Biochemist: The target is a bacterial helix-turn-helix conjugative transposon-like domain-containing protein.

Target sequence: MGMDRNRFRPTLIPYSIIEAAVRGEPDAVRMVLRCYSGYIAALSKRTIRDKRGFSRIQMDIDLFRRLERKLLIIILQFYLD

Starting binder: SSSPEFRAAVEFQKEFIDVLLDVVEEDGDAETIRKGRKLAAFQKKNPAFFFFGGDEEDFEEFERFFEERLQ

Modelled complex:
Amino acid sequence: MGMDRNRFRPTLIPYSIIEAAVRGEPDAVRMVLRCYSGYIAALSKRTIRDKRGFSRIQMDIDLFRRLERKLLIIILQFYLD
Amino acid sequence: SSSPEFRAAVEFQKEFIDVLLDVVEEDGDAETIRKGRKLAAFQKKNPAFFFFGGDEEDFEEFERFFEERLQ
């Protein structure tokens, strides 16, 4: 694997970004959504096996949109005190 | 460090993962539920972990990272 770039380094979303997103700042909301979009996409993909045993990836778009909507709701309703 | 800001950020991430798992368990198939539970278990053990990226390749890297850390 030639792409081992440690994209998963342990780091928390900066508190200032969360705070701005909770206040509804559009750029901060977008940043939080992008930070978690990989998780949402990964959860929304399904491995399907056909009759010949070949595996393929199929995106569950309805689940993806539902998870994305839930993330947005959490951002706007989260309390920081 | 256990600053109030750090704890709030950890709680934000925890709440998100909990809600994700709830949706996954309600609407997902067995494979999706298994993946969601692995993600939730990993995040519980690694509260400062942050997944930066938004595509399929990022999840594959996450799964590899996850398996290396949960021996």

Structural biologist: All the structures and binding effects here are predicted, not measured.

Biochemist: Does p.Phe50Ala in the binder help or hurt?

Structural biologist: It helps greatly in the prediction, and becomes the parent, the design we build on. The binder's loop residue Phe50 rests against target Thr11, whereas Ala50 makes a backbone-to-backbone hydrogen bond with it, replacing one from binder Ala48. Removing the ring may let the loop settle more comfortably.

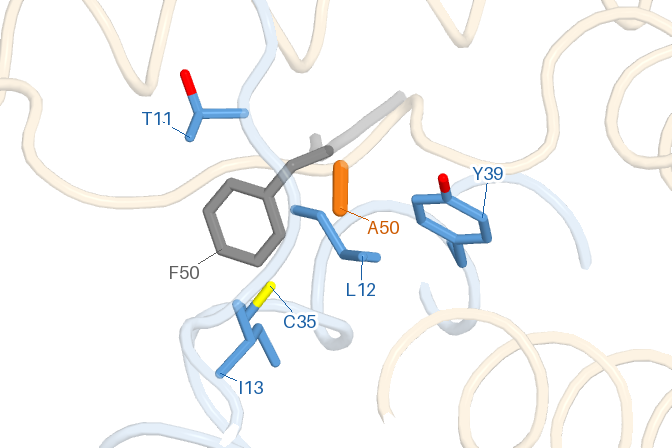
p.Phe50Ala near target Thr11 and Leu12, with the old side chain gray, the new one orange and target residues blue. Only one of the repeated predictions is pictured each time, with dashes for its possible hydrogen bonds; the text follows the consensus of the predictions, so the two can differ.

Biochemist: Should p.Leu20Phe with p.Glu61Gln be considered a gain-of-binding variant?

Structural biologist: No, it loses predicted binding, so the parent stays. In the binder's first helix, Leu20 touches target Leu43 and Leu67. Phe20 leaves Leu43 and reaches target Tyr39, Ile40, Lys70 and Leu71 as the pose shifts. The ring may be too bulky, although Gln61 in the third helix also gives up faint contacts.

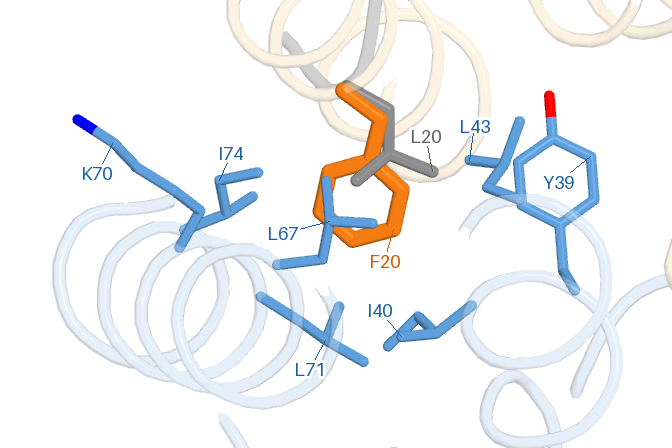
p.Leu20Phe among target Tyr39, Leu43 and Leu67.

Biochemist: Can you tell me whether p.Glu5Trp, p.Glu56Asp and p.Arg69Ile damage the interface?

Structural biologist: Yes, predicted binding suffers, and they are dropped. Trp5 in the first helix keeps target Tyr15 and adds Leu12, Asp56 preserves a loop salt bridge to target Arg34, and position 69 has no lasting contact either way. Binder Phe12 and Gln13 lose packing, which might outweigh what the indole adds.

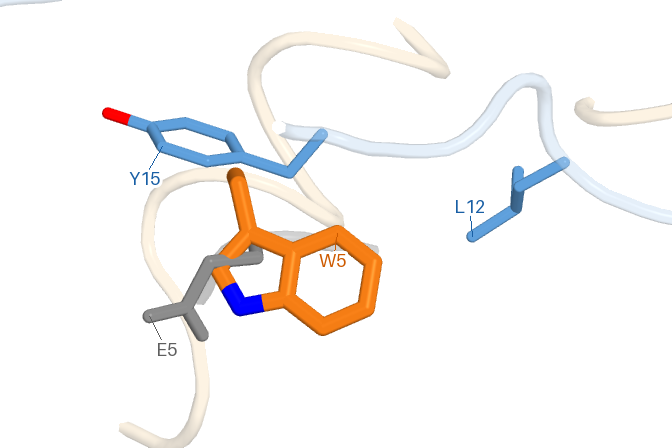
p.Glu5Trp beside target Leu12 and Tyr15.

Biochemist: Do p.Asp27Arg and p.Gln71Pro help or hurt?

Structural biologist: They hurt in the model, so neither is kept. Asp27, ending the first helix, forms a salt bridge with target Arg66, and Arg27 puts a like charge there instead. Repulsion is a plausible cause, though Pro71 also removes a glancing contact with target Thr47.

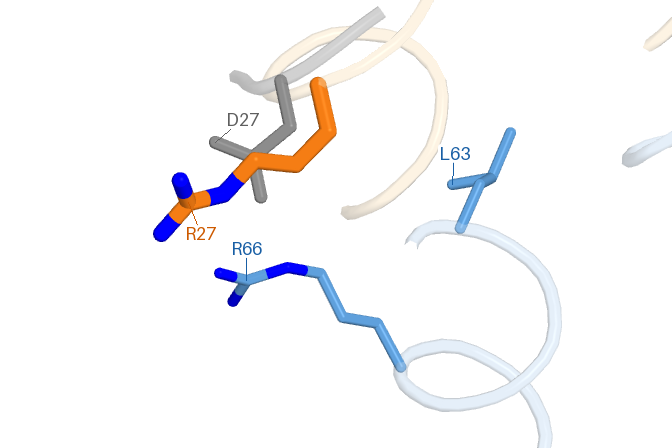
p.Asp27Arg near target Leu63 and Arg66.

Biochemist: Is the candidate with p.Phe49Leu, p.Glu61Gln and p.Phe62Ile a gain-of-binding variant?

Structural biologist: No, predicted binding falls sharply, and the parent stands. There, loop residue Phe49 touches target Pro10, Phe62 in the third helix meets target Phe8 and Tyr39, and Glu61 is peripheral. The candidate cannot be placed reliably on the target. Losing both rings may matter, but no single replacement can be blamed.

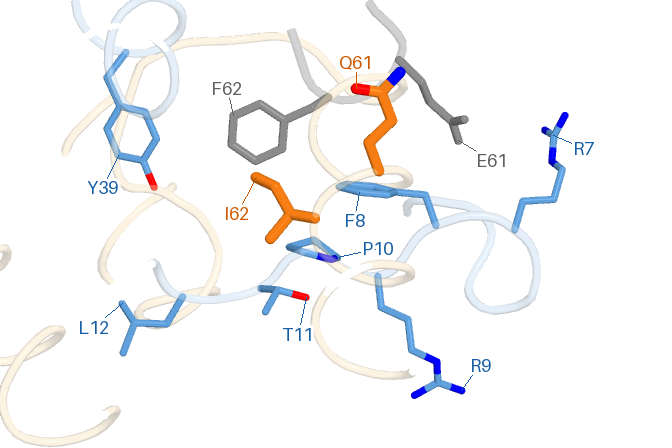
p.Phe62Ile and p.Glu61Gln laid onto the parent's pose, near target Arg7, Phe8 and Tyr39.

Biochemist: Would p.Ala9Arg, p.Leu20Met and p.Thr32Ser damage the interface?

Structural biologist: No, they are predicted to benefit binding, and this becomes the parent. In the first helix, Ala9 touches only target Leu12. In the shifted pose, Arg9 hydrogen-bonds to the backbone of target Leu12 and Ile13 and also lies against Pro14, Tyr15 and Ile18. Flexible Met20 keeps target Leu43 and Leu67 and adds Lys70. Ser32, in the second helix, trades a hydrogen bond with target Arg46 for one to the Leu43 backbone. Arginine's long stem and hydrogen-donating tip look well suited, but the credit is shared.

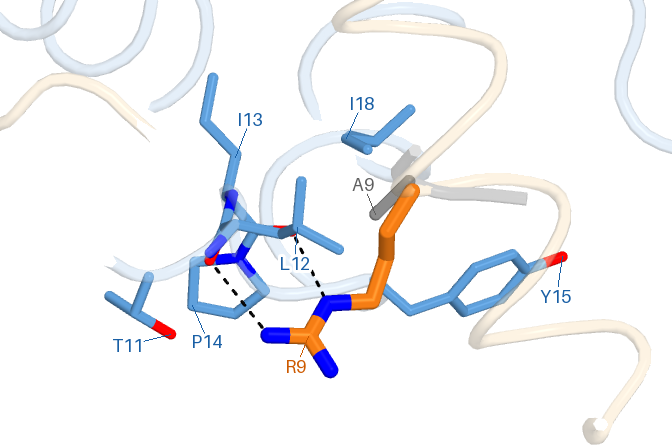
p.Ala9Arg alongside target Leu12, Ile13, Pro14 and Tyr15.

Biochemist: Do p.Lys35Glu and p.Phe49Gln help or hurt?

Structural biologist: Neither, by prediction, so the parent is unchanged. Lys35 in the second helix donates a hydrogen bond to the backbone of target Ala42, which Glu35 merely grazes. Gln49 gives up target Pro10 and brushes Thr11. The pose shifts, and neither old contact seems essential in this parent.

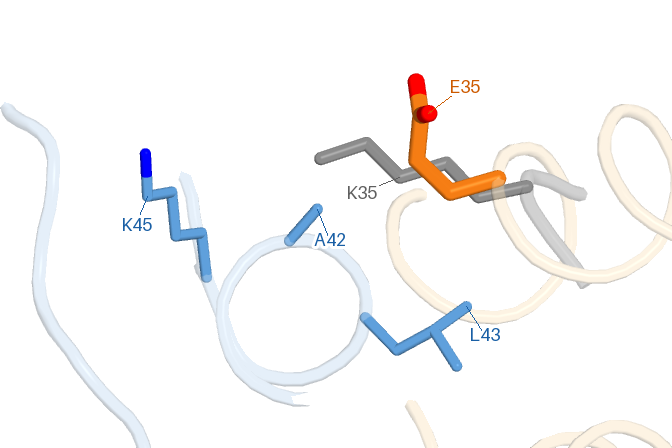
p.Lys35Glu near target Ala42, Leu43 and Lys45.

Biochemist: Should p.Leu39Ala with p.Gly54Asp count as a gain of binding?

Structural biologist: Yes, it gains predicted binding, and both replacements carry forward. Binder Leu39, in the second helix, hardly reaches target Tyr39, yet the smaller Ala39 sits against it as the pose moves. Trimming the side chain may allow a closer approach. In the loop, Asp54 loses glycine's faint contact with target Ser37, so contacts don't explain any part it plays.

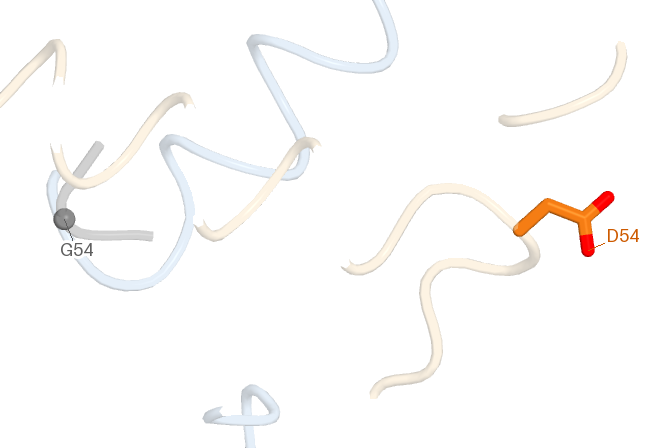
p.Gly54Asp, with the old binder laid onto the new pose and no target residue close enough to draw.

Biochemist: Can you tell me whether p.Glu31Arg damages the interface?

Structural biologist: No, binding is expected to hold, though the replacement isn't adopted. This second-helix position exchanges a hydrogen bond to target Thr47 for packing against Lys45. Binder Asp29 picks up the Thr47 backbone, perhaps compensating.

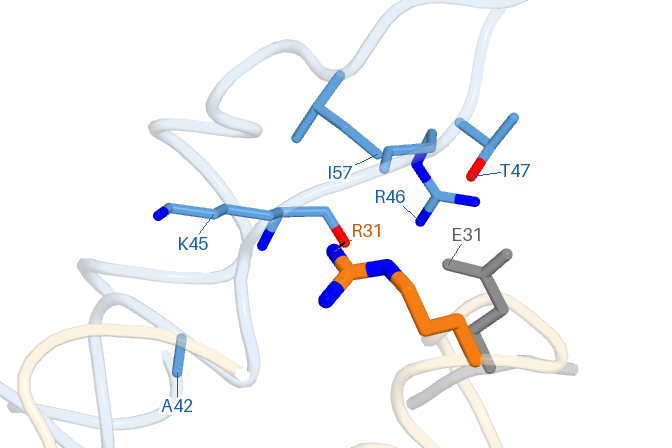
p.Glu31Arg near target Lys45, Arg46 and Thr47.

Biochemist: Does p.Phe12Asp help or hurt?

Structural biologist: It hurts badly in the prediction and is discarded. Phe12, on the first helix, nestles among target Ile13, Ile18, Val32, Tyr36, Ile74, Ile75 and Phe78. With aspartate, no trustworthy pose emerges. A short, charged side chain would presumably leave this hydrophobic pocket unfilled and be costly to bury.

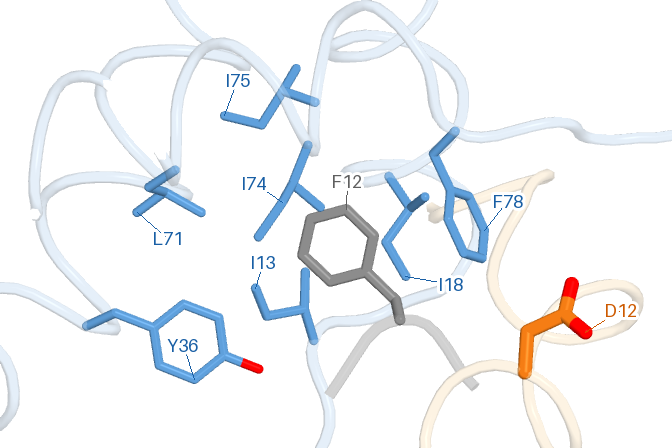
p.Phe12Asp laid onto the parent's pose, among target Ile18, Tyr36, Ile75 and Phe78.

Biochemist: Is p.Gln13Asp a gain-of-binding variant?

Structural biologist: No, the modelled effect is neutral, and the parent keeps glutamine. Asp13 still touches target Leu12 and adds a hydrogen bond to target Tyr36, with no evident benefit. Aspartate is thus tolerated right next to binder Phe12, probably because this position is less buried.

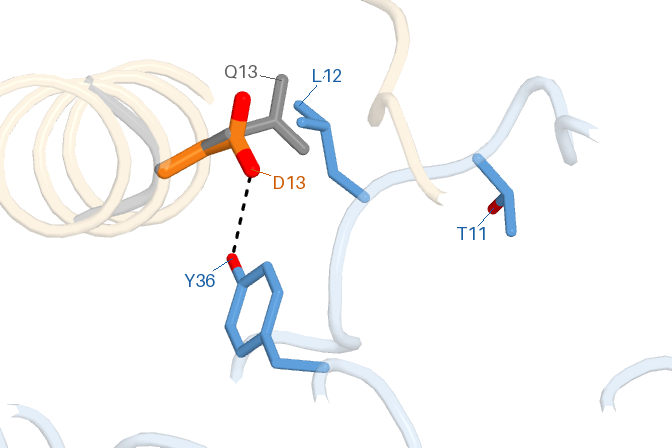
p.Gln13Asp near target Leu12 and Tyr36.

Biochemist: Would p.Asp58Glu and p.Glu63Leu harm the interface?

Structural biologist: No, predicted binding holds, and the parent stays. Loop residue Asp58 only skims target Gly38, and Glu58 has no steady partner. Neither has position 63 in the third helix, before or after, so there seems little to gain or lose.

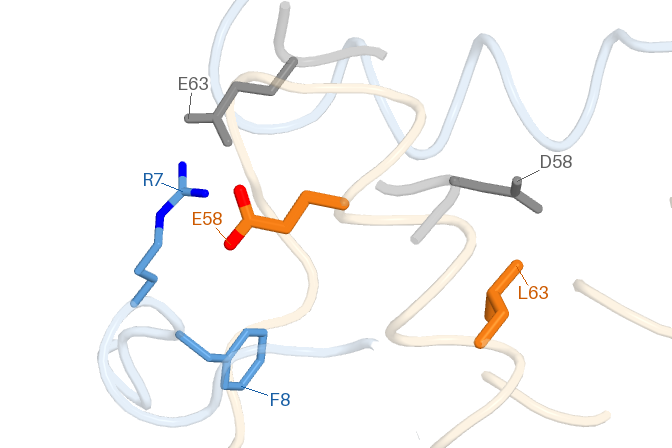
p.Asp58Glu and p.Glu63Leu with target Arg7 and Phe8, the old binder laid onto the new pose.

Biochemist: Do p.Met20Leu, p.Ala48Glu and p.Glu56Pro help or hurt?

Structural biologist: They hurt computed binding and are left behind. Leu20 retains target Tyr39 and Leu67 but lacks methionine's contacts with Ile40, Leu43 and Lys70. The pose shifts, and binder Phe12 loses target Tyr36 and Ile74. Methionine may fit better, but the loop replacements, despite scant target contact, could also contribute, since proline restricts the backbone.

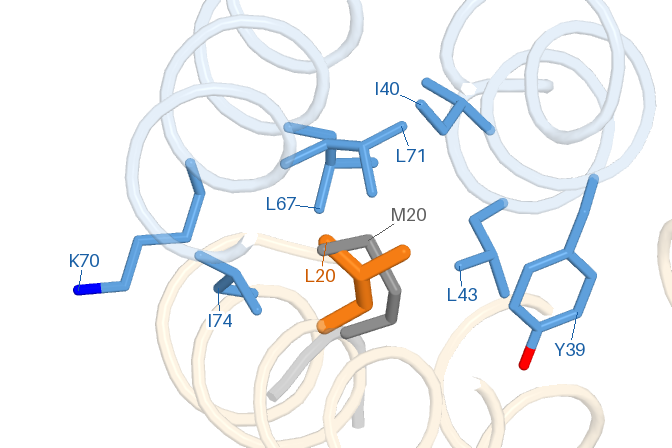
p.Met20Leu among target Tyr39, Ile40, Leu43 and Leu67.

Biochemist: Do p.Glu15Met, p.Phe62Leu and p.Phe66Tyr make a gain-of-binding variant?

Structural biologist: No, predicted binding is about level, so they aren't kept. Met15 in the first helix retains target Ile74 and adds Phe78. In a shifted pose, previously unengaged third-helix positions find partners: Leu62 meets target Met31, and Tyr66 meets target Ala20 and Ala28. The contacts don't explain why this brings no gain.

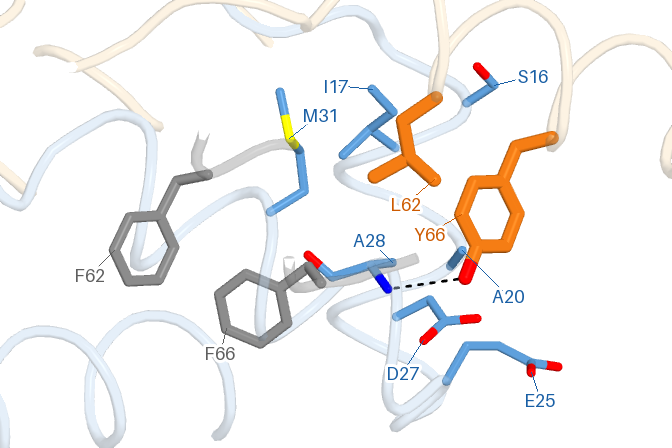
p.Phe66Tyr and p.Phe62Leu near target Ala20, Ala28 and Met31, the old binder laid onto the new pose.

Biochemist: Can you say whether p.Phe12Trp damages the interface?

Structural biologist: Yes, binding is expected to suffer, so phenylalanine stays. Trp12 keeps most of the pocket contacts, but loses target Ile13 and hydrogen-bonds to Tyr36 instead of packing against it. Binder Met20 and Ser32 both lose packing with target Leu43. Taken with the aspartate result, this suggests a pocket that prefers a nonpolar ring of phenylalanine's size.

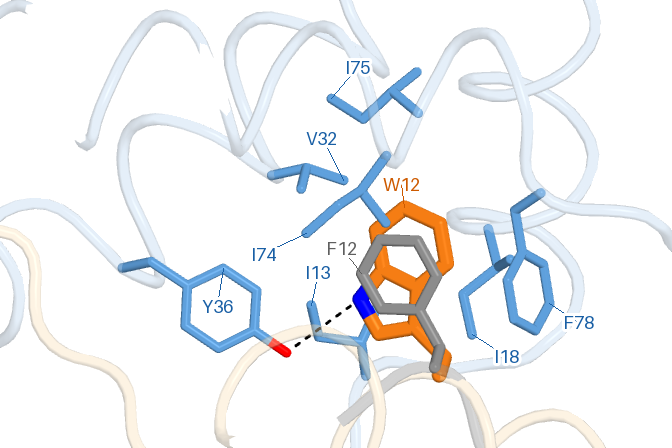
p.Phe12Trp among target Ile18, Val32, Tyr36 and Phe78.

Biochemist: Does p.Phe59Trp help or hurt?

Structural biologist: Neither, in the model, and the parent remains. Phe59 in the third helix scarcely meets target Tyr39, while Trp59 leans on both it and target Ala42. Extra contact here apparently adds little.

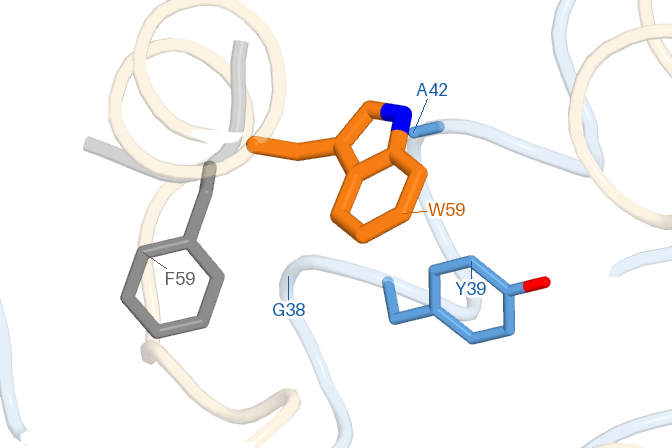
p.Phe59Trp near target Tyr39 and Ala42, the old binder laid onto the new pose.

Biochemist: Should p.Phe42Ile with p.Phe52Thr be considered a gain-of-binding variant?

Structural biologist: Yes, it gains predicted binding, and both are kept. Loop residue Phe52 lies against target Tyr39. Thr52 instead hydrogen-bonds to the backbone of target Thr11 and touches Cys35 and Tyr36, while binder Phe51 takes over Tyr39. A small polar residue may suit this spot better. Position 42 in the second helix has no lasting target contact either way, but an indirect effect remains possible.

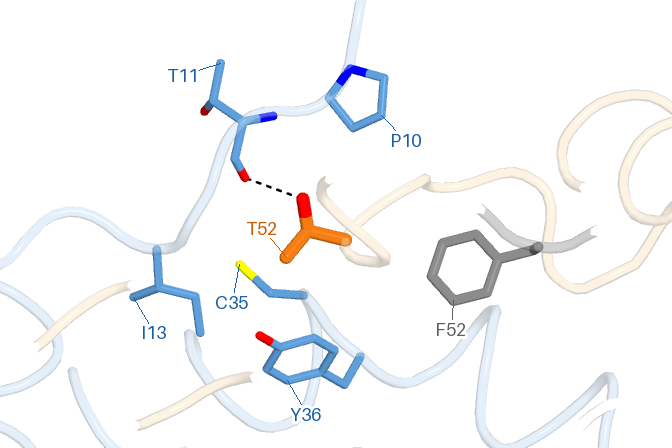
p.Phe52Thr near target Thr11, Cys35 and Tyr36, the old binder laid onto the new pose.

Biochemist: Which design comes out best overall?

Structural biologist: That candidate, with a confidently modelled interface and far better predicted binding than the start. It carries p.Ala9Arg, p.Leu20Met, p.Thr32Ser, p.Leu39Ala, p.Phe42Ile, p.Phe50Ala, p.Phe52Thr and p.Gly54Asp.

Its sequence: SSSPEFRARVEFQKEFIDVMLDVVEEDGDAESIRKGRKAAAIQKKNPAFAFTGDDEEDFEEFERFFEERLQ

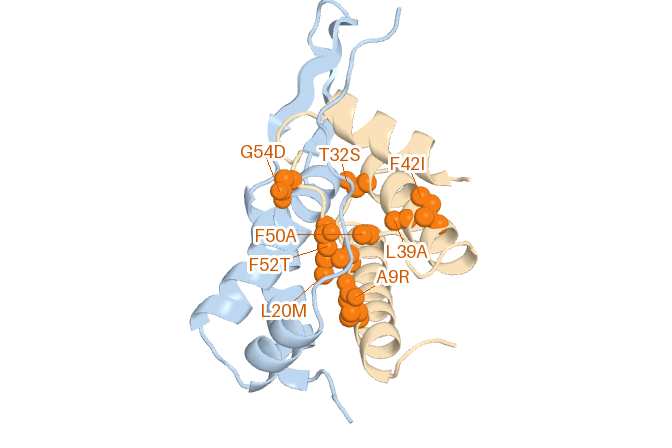
The whole final complex, with the target pale blue, the binder pale orange and side chains that differ from the start as orange spheres.

Biochemist: So what does this target want from a binder?

Structural biologist: The predictions favor a first helix with a hydrophobic face: Phe12 in the pocket around target Ile18, Tyr36 and Phe78, followed by Phe16, Val19, a flexible Met20, Val23 and Val24. Polar anchors flank that face, with Arg9 reaching the target backbone at Leu12 and Ile13, and acidic Asp27 and Asp29 pairing with target Arg66 and Arg46.

Elsewhere on the binder they favor small side chains. Ala50 is the clearest case, while Ser32, Ala39 and Thr52, like Arg9 and Met20, have support only in combination. They argue against charge or extra bulk at position 12 and, less certainly, against a ring at 20, a positive charge at 27, or losing the rings at 49 and 62 together. Simply adding contacts from the third helix brings no predicted gain.